Target, an ANTAR domain-containing protein from Actinomycetes: MTAAPDNTANGPATAEPLGDVMSRVARQLQEEHGDVEATLQAITSSATRTVPNAEACGISYVIGRSKIESRAWTSDLPRDVDSLQERLKQGPCLDAVWEQEVVRVDDVAGDERWPEFAQEASALGVGSMMCFQLFVDGDQLGAMNLYARMPGAFDDECEDIGQMLAAHAAVALAGAEHEENLRAGMSNRDVIGQAKGILMERHKLTADQAFGVLSRVSQELNRKLVGVARELTDTGAVPGGDRRRD

Starting minibinder: MSKFTREELLELFDRYIEEALKHFSGPEKRFFENLKYAIENMEEVPISVIRLSLYTVLVFLAKKQ

Backbone model:
Amino acid sequence: MTAAPDNTANGPATAEPLGDVMSRVARQLQEEHGDVEATLQAITSSATRTVPNAEACGISYVIGRSKIESRAWTSDLPRDVDSLQERLKQGPCLDAVWEQEVVRVDDVAGDERWPEFAQEASALGVGSMMCFQLFVDGDQLGAMNLYARMPGAFDDECEDIGQMLAAHAAVALAGAEHEENLRAGMSNRDVIGQAKGILMERHKLTADQAFGVLSRVSQELNRKLVGVARELTDTGAVPGGDRRRD
Amino acid sequence: MSKFTREELLELFDRYIEEALKHFSGPEKRFFENLKYAIENMEEVPISVIRLSLYTVLVFLAKKQ
Repeated sequence: MTAAPDNTANGPATAEPLGDVMSRVARQLQEEHGDVEATLQAITSSATRTVPNAEACGISYVIGRSKIESRAWTSDLPRDVDSLQERLKQGPCLDAVWEQEVVRVDDVAGDERWPEFAQEASALGVGSMMCFQLFVDGDQLGAMNLYARMPGAFDDECEDIGQMLAAHAAVALAGAEHEENLRAGMSNRDVIGQAKGILMERHKLTADQAFGVLSRVSQELNRKLVGVARELTDTGAVPGGDRRRD
Repeated sequence: MSKFTREELLELFDRYIEEALKHFSGPEKRFFENLKYAIENMEEVPISVIRLSLYTVLVFLAKKQ
């Protein structure tokens, strides 16, 4: 008779509920001063070094197929091409990239899909380009764009390498977008989660019981829950719990 | 509260990326397939990228619930 095999190769982190993992990861991202722009810039700079013939790279955040926010450009060229598309209301980021994971423009000057864009982008020195869809979420799109002066600069190998870099860029850009949309809520949730964790450890409470303590203090003091949680995390003391002996 | 180690982040990513692949379809599933492939096939993925990748998966799963 042998003992049951010990198949717990994971540590406590893999046993945690999704909400707790999310709160810890969110806090770590916040504490890093997660410089999403620096991460995006590292990726776009890497693209010009690792994708054959890529001379410039930039990231575009597109809203409503009309507004383009340029990010992490390696030179003025990606930003200027984004500005062209926005002004002309024409170009790959405004239509083709929304429908395709990869858009190749092998000969910008001869491309009939976007005749006004083709003329002006060619005048800026763009011979060929590739656009990688990073995400589409409603009316919002992220794209990573590669540029070269020569037509036909990008082949299937360039596309494969670009796809791998695009996956990392997609994560970075999606995280920035989610942080903007969730900043107030995630910041409040992170602080509340930290306060719950302190109470759970100190008083051997369940998560629900710890939340109940925070909620009761909030109600008794007529203070917002997040404010109570922040004071506890900042000072280590439950507001009003000691009755102040000053 | 200690930071997740690189190994812990990878273990959590492996768990939650599989959950995401079960719950999402179409373009979102393709995105997660590409992300999984990139994490698994690059020799040295920066820990910051792993952390952000895990966060993105968790946010999508939380929105689904």

The structures and effects described here are a model's predictions, and none has been verified by measurement.

## Variant 1: positions 8 and 30

By the model's reckoning, changing glutamate 8 to tryptophan and arginine 30 to tyrosine gives a weaker binder than the starting design, which remains the parent. In the parent, Glu8 rests against target Ala13 and Arg30 forms a salt bridge with target Glu101. The variant cannot be placed reliably, so added bulk and the lost charge pair are only possible causes.

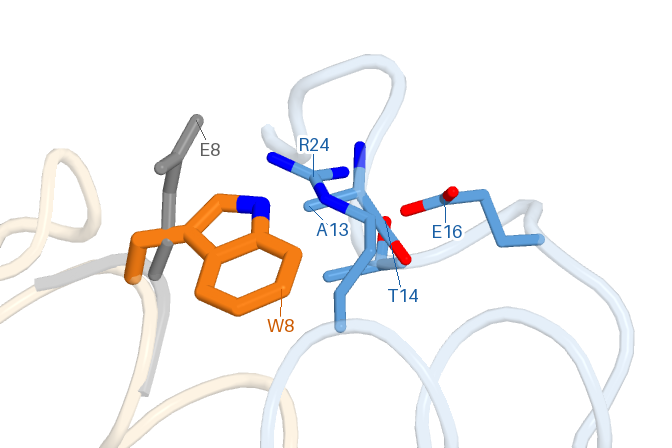
Glutamate 8 to tryptophan, overlaid on the parent's pose near target Ala13 and Arg24, with the old side chain gray, the new one orange and target residues blue. Dashes in these pictures mark polar contacts in a single prediction; the text counts only contacts that most of the models share.

## Variant 2: positions 30, 53 and 61

Introducing arginine 30 to glutamate, serine 53 to threonine and leucine 61 to tyrosine decreases predicted affinity, and the parent stands. Its Ser53 grazes target Val171, and its Leu61 meets target Leu18. No dependable pose emerges, though Glu30 might repel Glu101, the target partner of the old arginine.

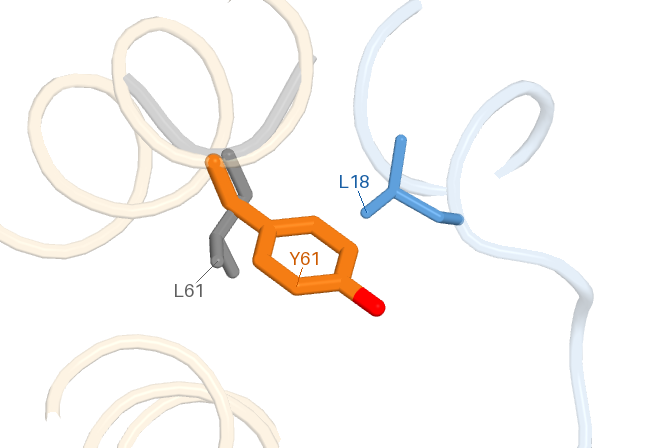
Leucine 61 to tyrosine, overlaid on the parent's pose beside target Leu18.

## Variant 3: positions 4 and 16

If you change phenylalanine 4 to alanine and tyrosine 16 to methionine, predicted binding goes down, so neither is kept. The parent's Phe4 covers target Val21, Arg24 and Val25, while Tyr16 touches target Leu18. Removing both rings plausibly costs nonpolar contact, but the variant's placement is too uncertain to tell.

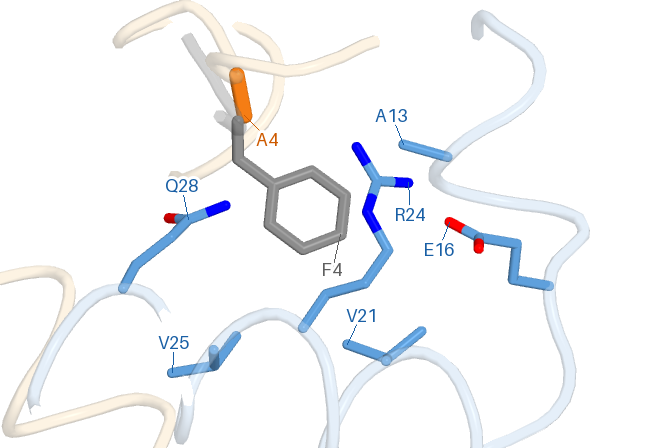
Phenylalanine 4 to alanine, overlaid on the parent's pose near target Val21, Arg24 and Val25.

## Variant 4: positions 4 and 8

Carrying phenylalanine 4 to tyrosine and glutamate 8 to leucine, the binder is expected to attach less firmly, and the parent stays. Tyrosine would bring a hydroxyl toward the target's valines, and leucine would remove a charge beside target Ala13. Without a trustworthy pose, neither can be singled out.

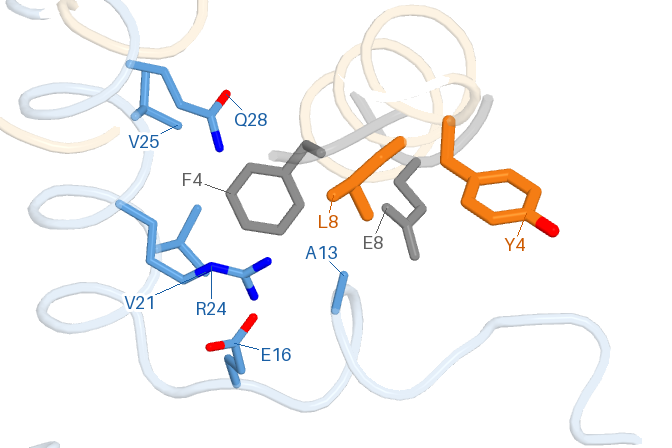
Phenylalanine 4 to tyrosine and glutamate 8 to leucine, overlaid on the parent's pose near target Ala13, Val21 and Val25.

## Variant 5: positions 2 and 51

Mutating serine 2 to aspartate and arginine 51 to leucine strengthens predicted binding, and this variant becomes the parent. Asp2, in the opening loop, keeps the backbone hydrogen bond to target Arg24. Leu51, in helix 3, gives up arginine's hydrogen bond to target Gln28 and salt bridge to Glu32, but lies against both and Leu29, suggesting that nonpolar contact serves here. The pose also shifts: the binder's Phe4 gains a backbone hydrogen bond to target Gln28, while its Arg15 loses those to target Thr14 and Glu16.

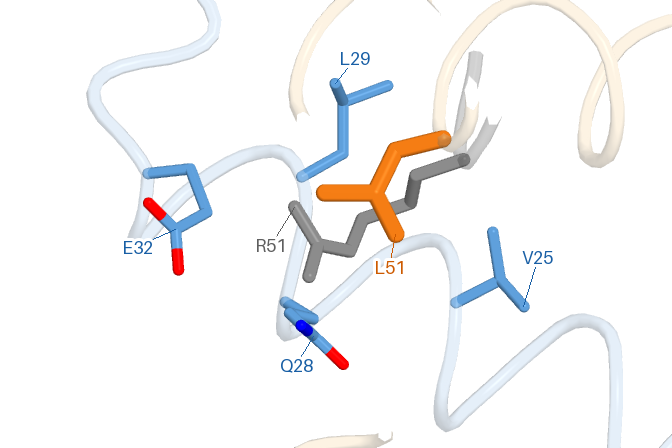
Arginine 51 to leucine, with target Val25, Gln28, Leu29 and Glu32.

## Variant 6: positions 49 and 56

The model rates the variant with valine 49 to glutamate and threonine 56 to isoleucine a stronger binder, and it becomes the parent. Val49 lay against target His168; in a shifted pose, Glu49 instead hydrogen-bonds to target Ser45 and pairs with Arg49. Ile56 takes up contact with His168, where Thr56 only brushed target Val171. Helix 2 also finds new partners, with binder Glu28 against target Met164 and binder Arg30 bridging to target Glu157, so the gain may reflect the whole rearrangement.

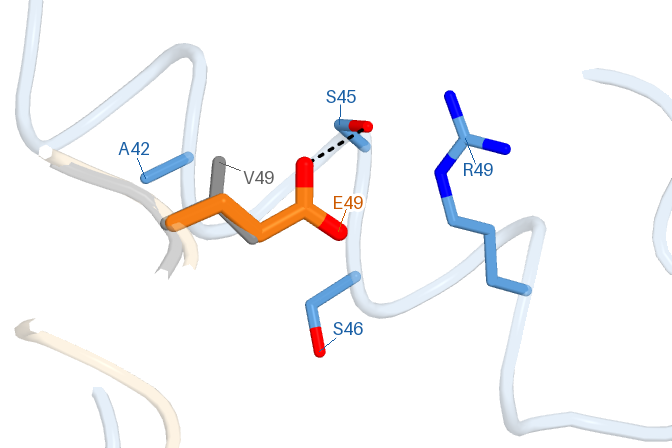
Valine 49 to glutamate near target Ser45 and Arg49, with the old binder overlaid on the new pose.

## Variant 7: positions 11, 58 and 65

Introducing glutamate 11 to aspartate, leucine 58 to threonine and glutamine 65 to isoleucine leaves predicted affinity about unchanged, and the parent is retained. Positions 11 and 65 make little or no contact before or after. Thr58 keeps target Leu18 and Met22 but no longer reaches Val21 and Val25, a loss that appears tolerable in this combination.

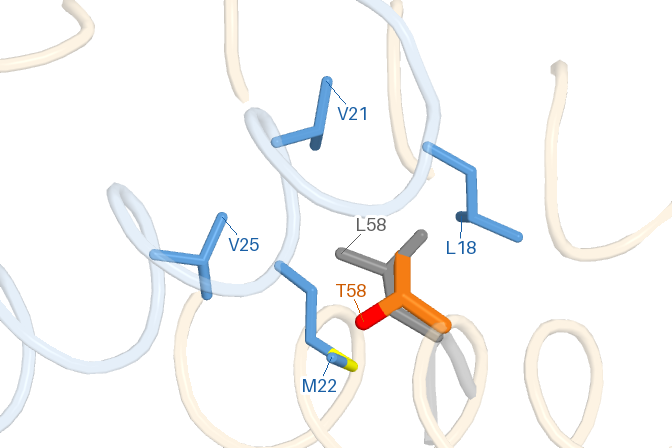
Leucine 58 to threonine, with target Leu18, Val21, Met22 and Val25.

## Variant 8: positions 16 and 49

If you change tyrosine 16 to alanine and glutamate 49 to phenylalanine, predicted binding roughly stays put, as does the parent. Ala16 loses target Leu18. Phe49 trades the polar bonds to target Ser45 and Arg49 for contact with Thr39, Ala42, Ile43 and His168. The pose shifts, and helix 2 loses its hold on target Thr50 and Ile161, so gains and losses may cancel.

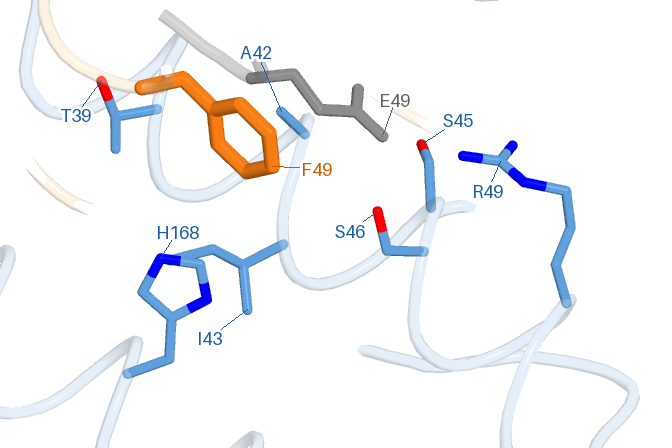
Glutamate 49 to phenylalanine, with target Thr39, Ala42, Ile43, Ser45, Arg49 and His168.

## Variant 9: positions 2, 34 and 52

With aspartate 2 to glutamate, asparagine 34 to serine and leucine 52 to lysine, the binder is expected to attach far less firmly, and all three are dropped. In the parent, Asp2 bonds through its backbone to target Arg24, Asn34 bonds to the backbone of target Thr50, and Leu52 sits against target Ala42 and Ile43. A charge on that nonpolar patch is a likely liability, although the variant has no reliable pose to confirm it.

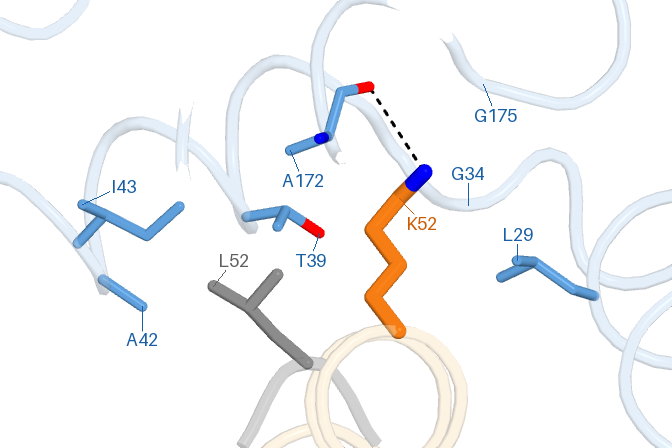
Leucine 52 to lysine, with target Leu29, Ala42, Ile43 and Ala172.

## Variant 10: positions 4, 15 and 54

Mutating phenylalanine 4 to asparagine, arginine 15 to valine and leucine 54 to phenylalanine weakens predicted binding, so the parent stands. Asn4 keeps the backbone bond to target Gln28 but loses the ring's contact with Arg24 and Val25, and binder Asp2 loses its bond to Arg24. Val15 touches target Pro12, where arginine made only glancing contacts, and Phe54 meets target Val25 as leucine did. The loosened opening loop is a plausible cause.

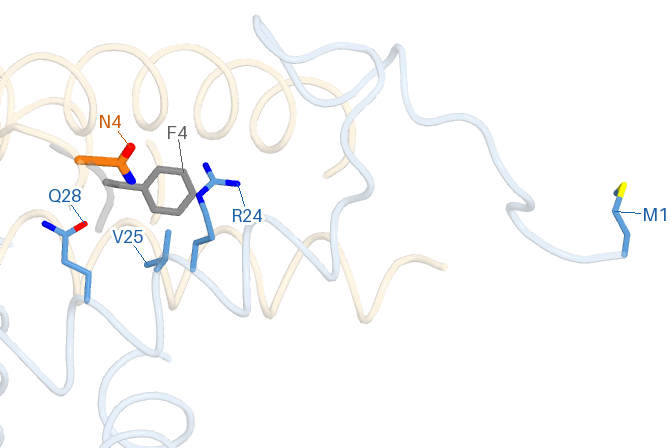
Phenylalanine 4 to asparagine, with target Arg24, Val25 and Gln28.

## Variant 11: positions 52 and 60

By the model's reckoning, leucine 52 to phenylalanine with phenylalanine 60 to methionine makes a stronger binder, the new parent. Phe52 keeps target Ala42 and Ile43 and reaches on to Ser46, Leu165, Ala169 and Ala172. Met60 retains target His168 and adds Met164. The ring seems to fill a hollow lined largely by small side chains, though either mutation may contribute.

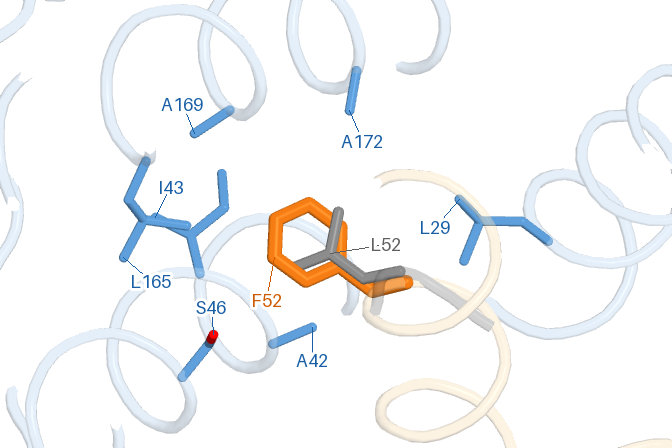
Leucine 52 to phenylalanine, with target Ala42, Ile43, Ser46, Leu165, Ala169 and Ala172.

## Variant 12: positions 28 and 38

Introducing glutamate 28 to aspartate and alanine 38 to arginine sharply decreases predicted affinity, and both are discarded. In the parent's helix 2, Glu28 lies along target Met164 and Ala38 against target Arg49. Aspartate may fall short, and arginine may crowd and repel Arg49, but the model finds no convincing pose.

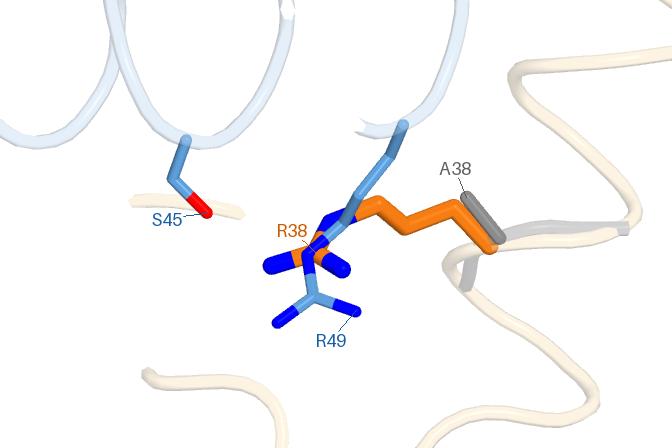
Alanine 38 to arginine, overlaid on the parent's pose near target Ser45 and Arg49.

## Variant 13: positions 42 and 55

If you change methionine 42 to glutamine and tyrosine 55 to asparagine, predicted binding goes up, and both pass into the next parent. Gln42 touches target Arg49 as methionine did. The smaller Asn55 meets target Leu29 where tyrosine met Ala26, and binder Glu8 gains contact with target Ala13. These modest changes do not clearly explain the gain.

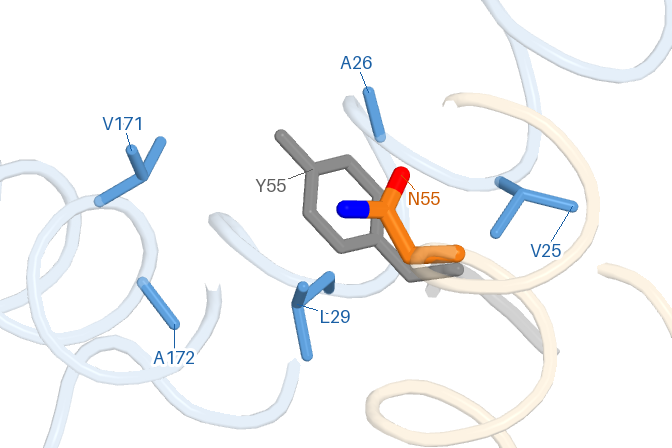
Tyrosine 55 to asparagine, with target Val25, Ala26 and Leu29.

## Variant 14: positions 3 and 59

Carrying lysine 3 to glutamate and valine 59 to threonine, the binder is expected to attach about as firmly, and the parent is kept. Glu3 still touches target Gln28, but forfeits lysine's salt bridge to Glu32 and sits near the like charges of Glu31 and Glu32. Thr59, similar to valine in shape, stays against target His168. The salt bridge appears dispensable.

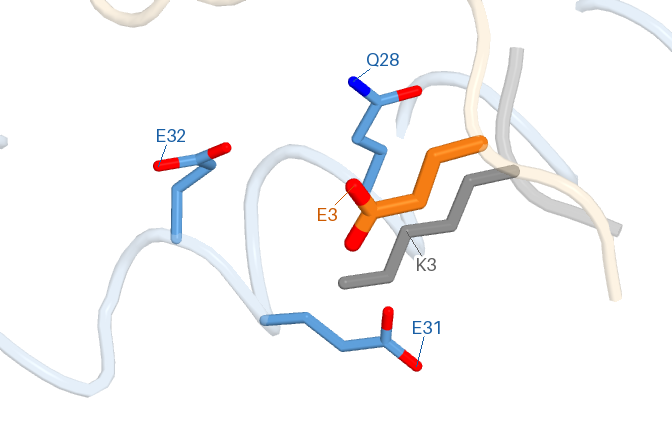
Lysine 3 to glutamate, with target Gln28, Glu31 and Glu32.

## Variant 15: positions 9 and 55

Mutating leucine 9 to alanine and asparagine 55 to glutamine leaves predicted binding much as it is, and the parent unchanged. Leu9 only skimmed target Gln28, and Ala9 makes no lasting contact. Gln55 exchanges asparagine's contact with target Leu29 for light touches on Val25, Ala26, Leu29 and Ala172. Either amide seems acceptable.

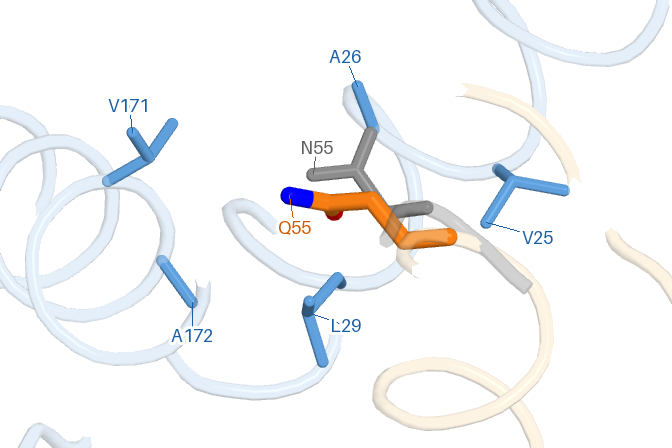
Asparagine 55 to glutamine, with target Val25, Ala26, Leu29 and Ala172.

## Variant 16: positions 12 and 31

The model rates the variant with leucine 12 to tryptophan and phenylalanine 31 to isoleucine a far weaker binder, and it is set aside. The parent's Leu12 fits against target Ala13 and Val21, and its Phe31 against target Ile161, Met164 and Leu165. Tryptophan may be too large or branched isoleucine the wrong shape; no reliable pose distinguishes these possibilities.

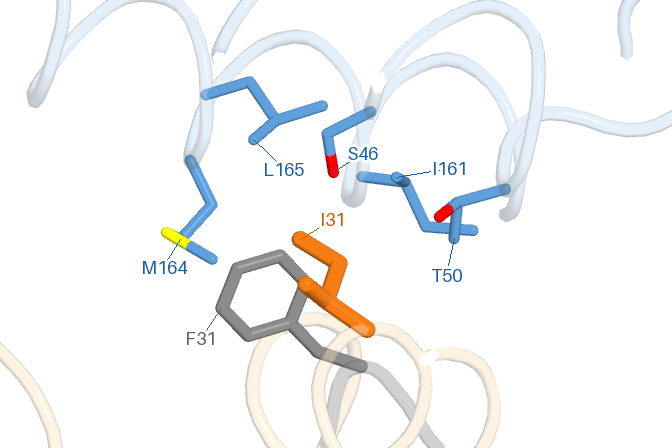
Phenylalanine 31 to isoleucine, overlaid near target Ile161, Met164 and Leu165.

## Variant 17: positions 3, 31 and 41

Introducing lysine 3 to glutamate, phenylalanine 31 to methionine and asparagine 41 to serine increases predicted affinity, and all three are kept. Glu3 again loses the salt bridge to target Glu32 and lies near Glu31. Met31 preserves the ring's contacts with target Ile161, Met164 and Leu165, while position 41 has no lasting contact either way. Since Glu3 appeared earlier in a neutral variant, a better fit by flexible methionine is plausible but not isolated.

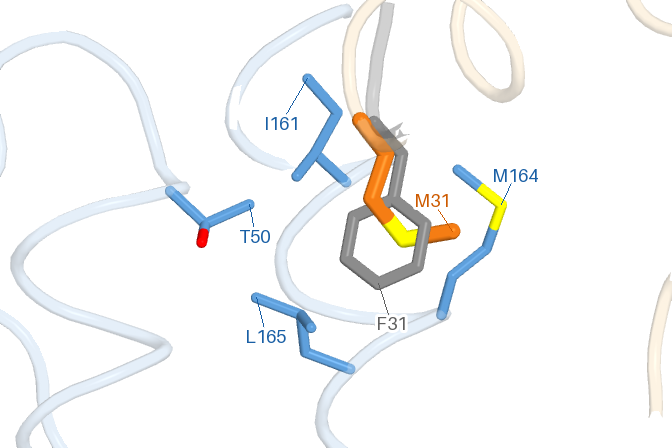
Phenylalanine 31 to methionine, with target Thr50, Ile161, Met164 and Leu165.

## What the target favors

Variant 17 is the best design overall, predicted to bind far better than the start, with a confidently modelled interface.

Final sequence: MDEFTREELLELFDRYIEEALKHFSGPEKRMFENLKYAIESQEEVPISEILFSLNIVLVMLAKKQ

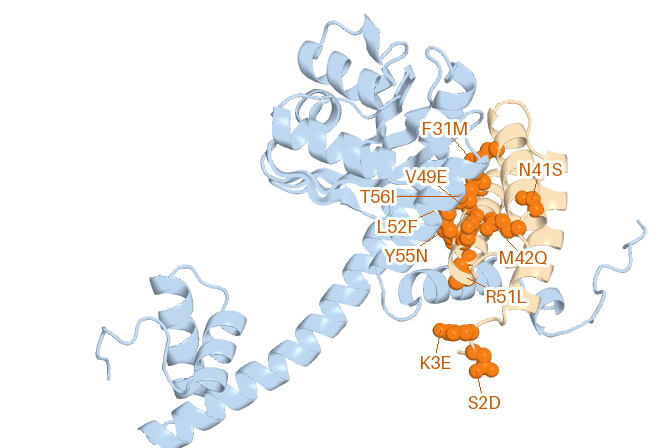
The final complex, with the target pale blue, the binder pale orange and side chains that differ from the start as orange spheres.

The predictions favor a largely nonpolar interface centred on helix 3, although mutations always came in groups and individual preferences are inferred. Binder position 52 suits an aromatic ring among target Ala42, Ile43, Ala169 and Ala172. Leucine at 51 covers target Val25 and Leu29, isoleucine at 56 meets target His168, and an amide suffices at 55. In helix 2, methionine or phenylalanine at 31 suits target Ile161, Met164 and Leu165. Near the amino terminus, Phe4 and Leu12 cover the target's Val21, Arg24 and Val25 between them; every variant replacing either is predicted to bind more weakly.

Polar contacts supplement this core: binder Asp2 with target Arg24, Arg30 with target Glu157, Asn34 with target Thr50, and Glu49 with target Ser45. The salt bridges from binder positions 3 and 51 appear expendable. The predictions caution most against lysine at 52, arginine at 38, aspartate at 28, tryptophan at 12 and isoleucine at 31, each seen only alongside other mutations in a variant that fares far worse.